The starting design was a 69-residue minibinder that laid two helices against its target, an RES domain-containing protein from an Acidobacteriota bacterium.

Target sequence: MSVVAWRIIQRKLAKIAFTGEGARRFGGRWNSPGRAIIYTAQSLALATLEILVHVDSHQLLQDYVAIPVTIPQHLIVKVDDSALPNNWRAYSGAKATRTIGDAWVSQGVSPVLQVPSAVIPAECNFLLNPSHKNFGKLHIGKSRRFQFDPRLTRHGSAR

Starting binder sequence: EPTPKGMIELLKAMRELAKEGLEDAEREVRENGSRMSPEELESKRKDMRRLRRALKKINRAIAYYKSRQ

Co-folded model of the target and the binder:
């Protein structure tokens, strides 16, 4: 059985969407700088929200693509969120989640790690390790133009 | 499939986080419990119970992978 995960990214970056270069350079919630990791979401809706928490201008939400990734379920190792401290979603909790992701990468545990979403904790994101020997068993599908609904970008609007 | 060593190291990282979270919750209750509402105190106690259960699960998983090395 397989699951489909989603990555939404600027069209100009589509050719490097699955290199993990952004996370390698700047780190992320689940990785320190220095290791390539690719962040994907369990659904397009979650992937959209993961972008919207950082981008609130409609002009900055132009020229995006969505890329599906088909993941065989047996390649997924799952982080049990019951072990996470209650504050793991806070900015100060990034050290804790980075410790987990860094161990997962450095030990080559699996090509995919399932983690809870800090945006919607009942849902999950899938981290991909492009250096893992079984990364090639993932199927990266065709990129497709993705347009954010204009109503998603009305910052602070109460309507 | 993940190696036993790799899983043990991942599980150890998760164990340290759970231990730290439990210690923090215990300290907060000890130091600030008298200023907490009954609801706040029960919420902290629920977190502590969850983390204790998680630590037991993690230790069993580590033991499992150690036996397969």

All structures and outcomes described here were computed predictions, untested by experiment.

Binder Pro2, in a loop, rested on target Val109. Along the binder's first helix, Lys5 hydrogen-bonded to target Gln107, and Glu9 lay against the same residue. A nonpolar stripe on that helix set Met7 on the target's Val77, Leu10 on its Trp104 and Val109, Met14 on its Val79, Asp80 and Ile100, Leu17 on its Ala96 and Ile100, and Ala18 on its Ala83. From the second helix, Leu51 and Ala54 also met target Ala83, Arg50 hydrogen-bonded to the backbone of target Ser82 and Leu84, and Lys57 formed a salt bridge with target Asp80.

Round 1 tried K5V + L10W, replacing the binder's lysine at target Gln107 and its leucine on target Trp104 and Val109. The score was essentially unchanged, so the starting design remained the current lead. Val5 had no lasting contact, while Trp10 spread across a nonpolar target patch including Val77, Trp104 and Leu113 and hydrogen-bonded to the backbone of target Ile100. A gain at one position may have offset a loss at the other.

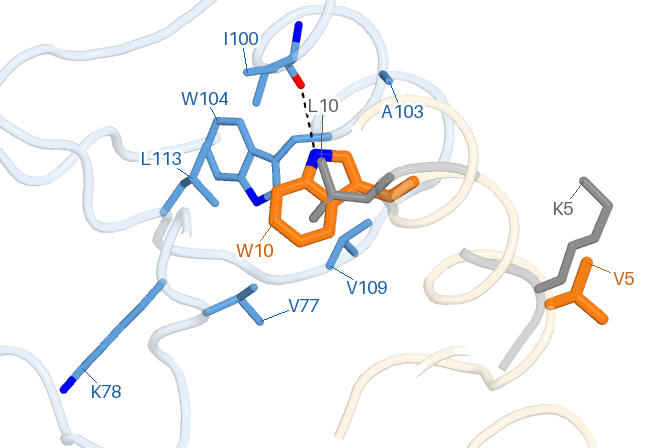
K5V + L10W near target Val77, Ile100, Trp104 and Val109, with old side chains in gray, new ones in orange and target residues in blue. Here and below, any dashes link polar atoms that lie close in one sampled model; only those that persist from model to model count as bonds in the text.

Round 2, L10G + R50G, replaced that same leucine and the arginine bonded to the target backbone at Ser82 and Leu84. The pair was computed to be strongly unfavorable. The binder adopted a different pose, with Gly10 holding no steady contact and Gly50 grazing target Val53. Lost anchoring side chains and glycine's tendency to loosen helices could both have contributed.

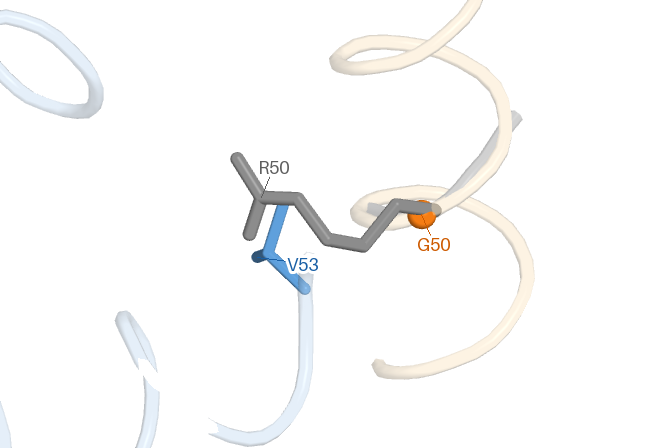
R50G near target Val53, with the old binder laid onto the new pose.

In round 3, L17E put an acid in place of the binder leucine resting on target Ala96 and Ile100. This design was superior by the score and became the current lead. Glu17 lay against target Ala96 and Thr99, hydrogen-bonded to the latter and formed a salt bridge with target Lys95, as binder Glu20 now did too. Glutamate probably made use of polar partners that leucine could not.

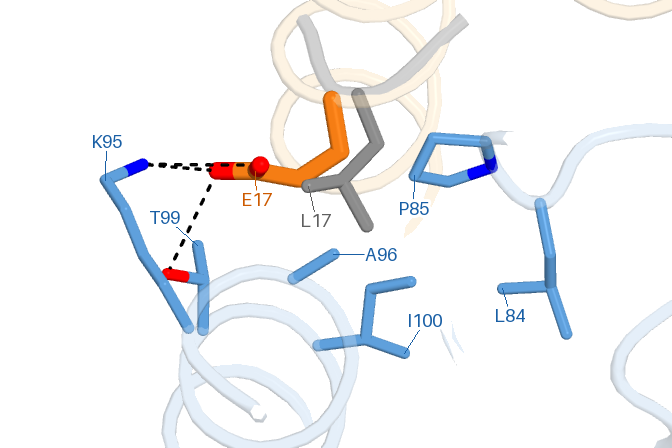
L17E among target Lys95, Ala96, Thr99 and Ile100.

Round 4 shortened two binder acids with E9D + E20D. Glu9 had leaned on target Gln107, and Glu20 had paired with target Lys95. By the score, the variant was far inferior. Both aspartates kept those interactions, so the contacts did not explain the drop. Aspartate's lower helix propensity may have mattered at either site.

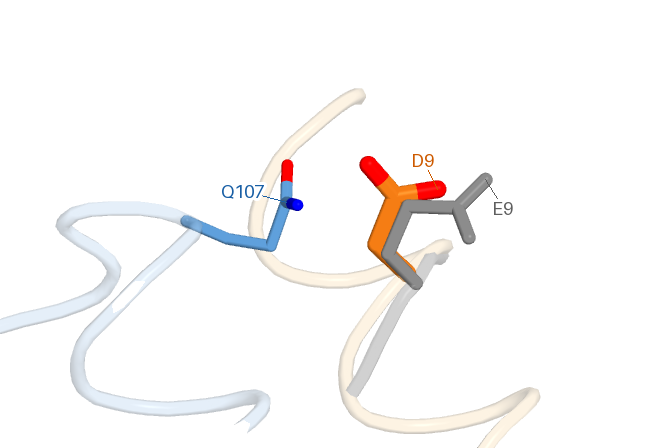
E9D beside target Gln107.

Round 5 tested M14W, at a binder methionine that in the current lead rested only on target Ile100. The replacement was computed to be unfavorable. Trp14 reached target Lys78, Val79, Ile100 and Leu113 and bonded to the Ile100 backbone, and binder Met7 and Leu10 also gained contacts. However, binder Glu17 lost its polar links to target Lys95 and Thr99, and binder Asp47 lost a hydrogen bond to target Asn86. The bulky ring may have nudged the helices away from those partners.

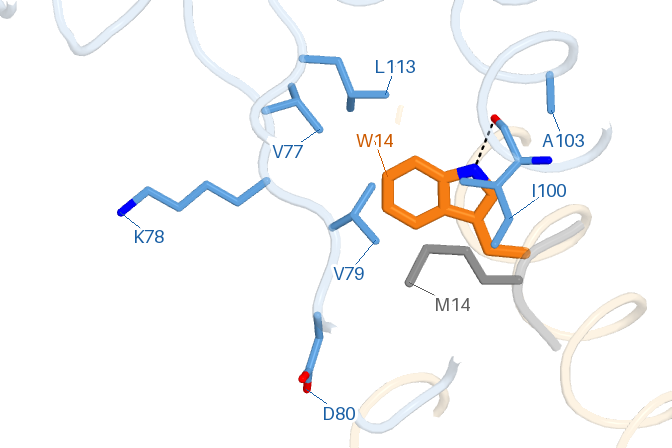
M14W among target Lys78, Val79, Ile100 and Leu113.

Round 6 combined D47L + I58L on the second helix, where Asp47 hydrogen-bonded to target Asn86 and Ile58 only brushed target Ala83. It scored as inferior to the current lead. Leu47 still met target Asn86 but without the hydrogen bond, and Leu58 stayed marginal. Losing the carboxylate plausibly outweighed new contacts from binder Ala18 and Arg50, although the two replacements were not separated.

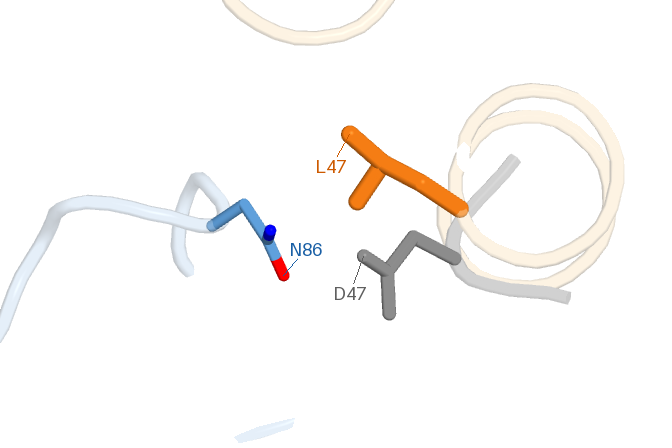
D47L beside target Asn86.

In round 7, R50N changed only the binder arginine that bonded to the backbone of target Ser82 and Leu84. The computed effect was strongly unfavorable. Asn50 scarcely reached target Ser82 and made neither bond. Asparagine can donate hydrogen bonds, but it was probably too short to span this gap.

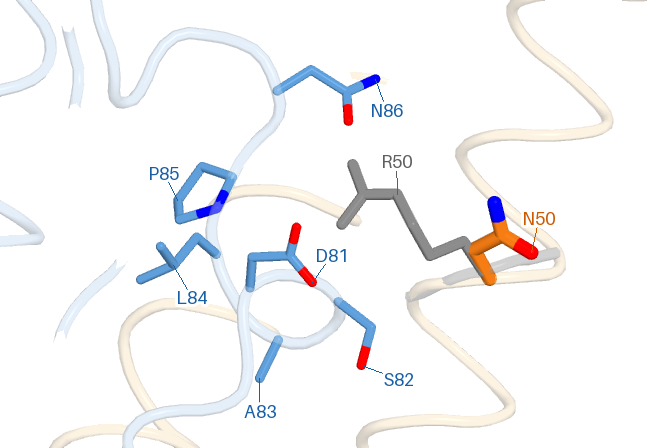
R50N facing the target stretch from Asp81 to Asn86.

Round 8 paired M14Q + K57R. In the current lead, binder Met14 touched target Ile100, and binder Lys57 no longer had a steady partner. The pair proved superior by the score and was carried forward with L17E as the current lead. Gln14 stayed on target Ile100 and added a hydrogen bond to the backbone of target Asp80. Arg57 formed a salt bridge with that aspartate and a hydrogen bond to target Ser82, while binder Ala18 settled back onto target Ala83. Engaging the polar groups around Asp80 likely helped, but neither replacement could be credited alone.

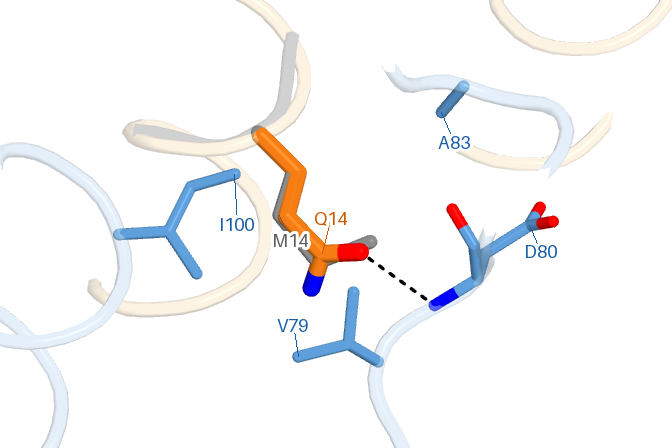
M14Q near target Val79, Asp80, Ala83 and Ile100.

Round 9 made K56R at a binder lysine with no regular target contact. It was neutral by the score and was not kept. Arg56 found no partner either, as might be expected of a conservative swap outside the interface.

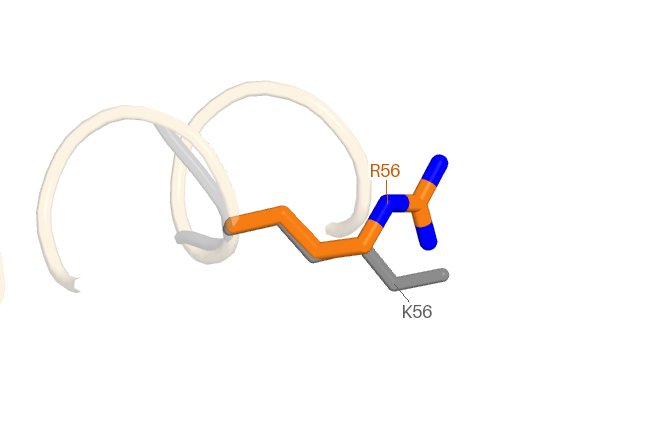
K56R, with no target residue close enough to be drawn.

Round 10 applied D47Q to the binder aspartate hydrogen-bonded to target Asn86. The result was inferior by the score. Gln47 preserved both the bond and the packing, and binder Arg50 gained its own bond to Asn86, so the contacts offered no explanation. Since leucine and glutamine both removed a negative charge here, that charge may have been what counted.

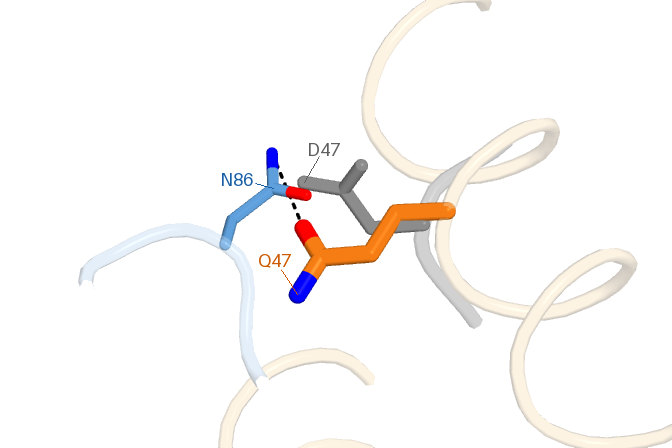
D47Q next to target Asn86.

In round 11, E16A trimmed a binder glutamate that just skimmed target Thr99. The score hardly moved, and the current lead stood. Ala16 made no steady contact, suggesting that the glancing touch had contributed little.

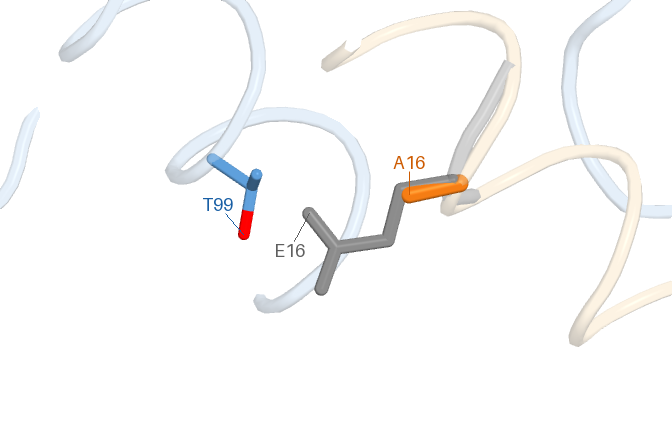
E16A near target Thr99.

Round 12 introduced A18G + R50H, replacing the binder alanine on target Ala83 and the arginine bonded to target Ser82 and Leu84. The combination was computed to be highly unfavorable. Gly18 only grazed target Ala83, and His50 only grazed target Ser82. Loss of the arginine's backbone bonds could have sufficed, given R50N, though glycine may have added to the cost.

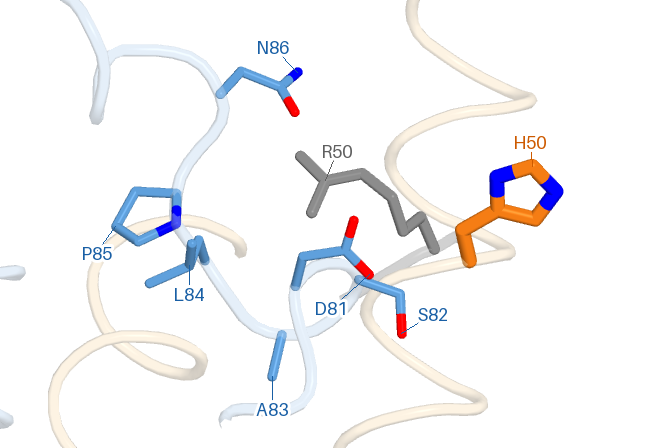
R50H opposite target residues Asp81 through Asn86.

Round 13, A18I, enlarged the same binder alanine that sat on target Ala83. By the score, this design was far inferior. Ile18 still touched Ala83, while binder Arg50 gained a hydrogen bond to target Asn86 and binder Lys5 lost its bond to target Gln107. The branched side chain may have crowded a close approach and shifted the binder.

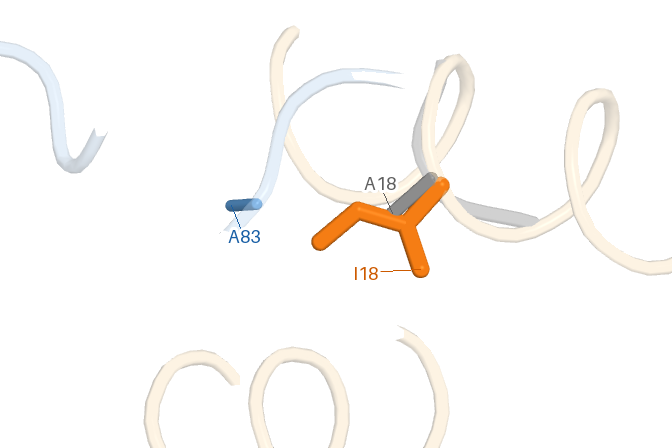
A18I against target Ala83.

Round 14 tried E17F + K19Q. Binder Glu17 had engaged target Lys95, Ala96 and Thr99, whereas binder Lys19 had no steady partner. The variant scored about level with the current lead and was not adopted. Phe17 lay against those three target residues and Pro85, and Gln19 stayed free. Both salt bridges to target Lys95 disappeared, but binder Leu10 and Ala13 gained contact with target Ile100. Broader nonpolar packing apparently made up for the lost charge pairing.

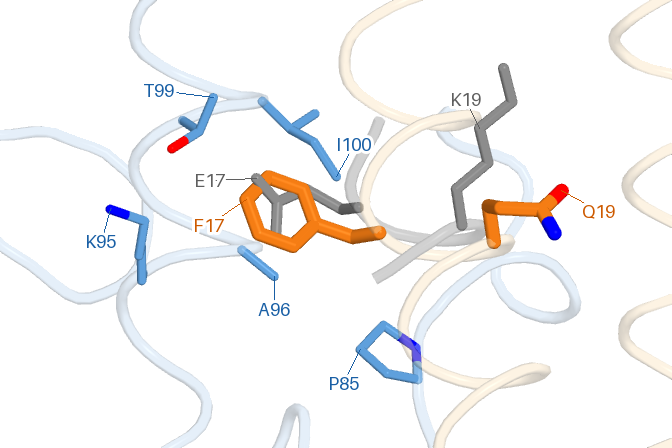
E17F + K19Q with target Pro85, Lys95, Ala96, Thr99 and Ile100.

In round 15, E9S replaced the binder glutamate lying against target Gln107. The change was computed to be neutral, leaving the current lead in place. Ser9 kept the contact, although binder Lys5 lost its hydrogen bond to Gln107. Neither that bond nor the long acidic side chain appeared essential.

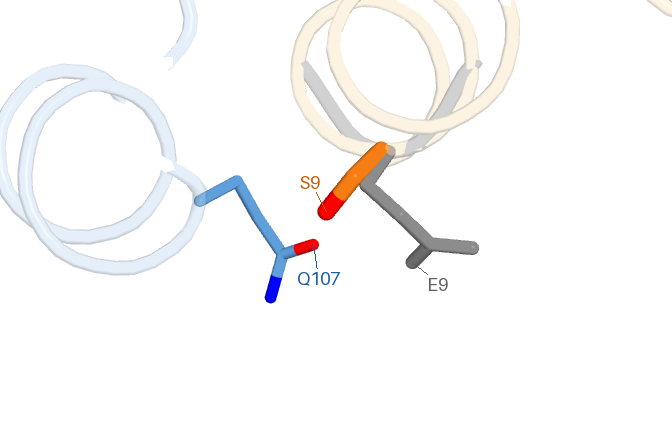
E9S next to target Gln107.

Round 16 used E17R to reverse the charge of the binder glutamate that paired with target Lys95 and bonded to target Thr99. The computed outcome was unfavorable. Arg17 rested on target Ala96, Thr99 and Ile100 but brought a positive charge near Lys95, which also lost its salt bridge with binder Glu20. Repulsion was the likely cause.

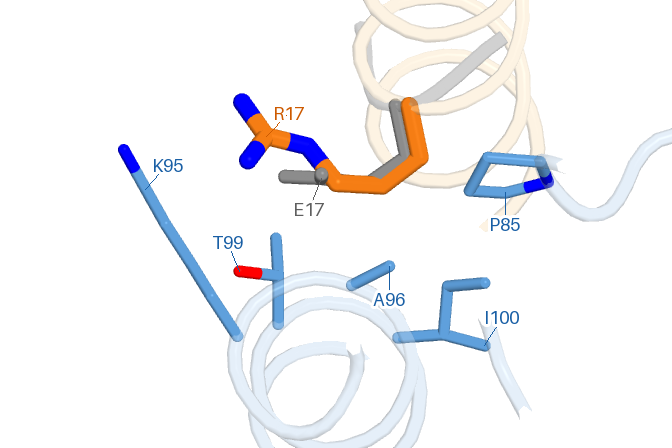
E17R among target Lys95, Ala96, Thr99 and Ile100.

Round 17 made Q14A at the binder glutamine that touched target Ile100 and bonded to the backbone of target Asp80. The variant was far inferior by the score. It could not be placed on the target with confidence, so its contacts were uncertain. Alanine was presumably too small to supply either the packing or the hydrogen bond.

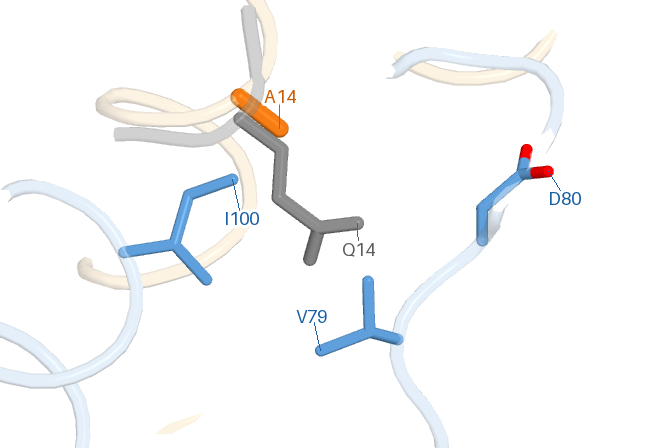
Q14A near target Val79, Asp80 and Ile100, with the variant laid onto the earlier design's pose.

The best design overall was the one from round 8, carrying M14Q + L17E + K57R. It was superior to the start by the score, and its interface was predicted with confidence.

Final binder sequence: EPTPKGMIELLKAQREEAKEGLEDAEREVRENGSRMSPEELESKRKDMRRLRRALKRINRAIAYYKSRQ

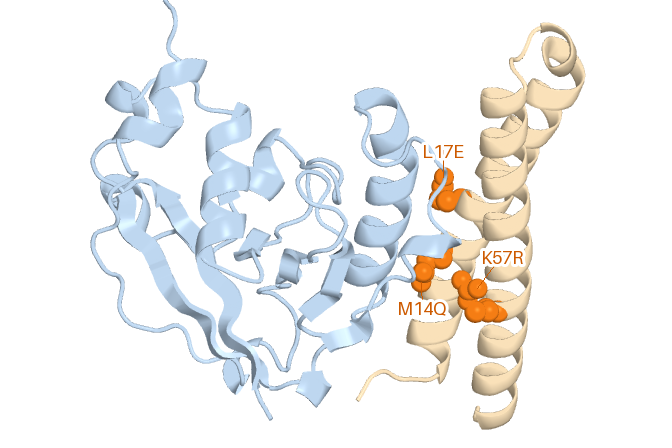
The whole final complex, with the target in pale blue, the binder in pale orange and side chains that differ from the start as orange spheres.

Taken together, the predictions favored a binder that met the target's Asp80 to Asn86 stretch with polar side chains of suitable reach. The clearest case was binder Arg50, bonded to the target backbone, since every variant lacking it fell far behind. Binder Gln14 and Arg57 were favored as a pair around target Asp80, and aspartate was preferred at binder position 47, opposite target Asn86. Near target Lys95, binder Glu17 and Glu20 supplied complementary charge, although a variant with Phe17 did about as well. Binder Leu10 covered the nonpolar patch at target Trp104 and Val109, and small Ala18 fitted against target Ala83 alongside binder Leu51 and Ala54.

Binder positions 16 and 56 tolerated the replacements tried, and position 9 accepted serine. The predictions argued against positive charge at binder position 17, tryptophan or alanine at 14, isoleucine at 18 and shorter side chains at 50. Glycines in the helices and the double swap to aspartate at 9 and 20 were also disfavored, though only tested in combinations. Extra contacts alone did not reliably improve predicted binding.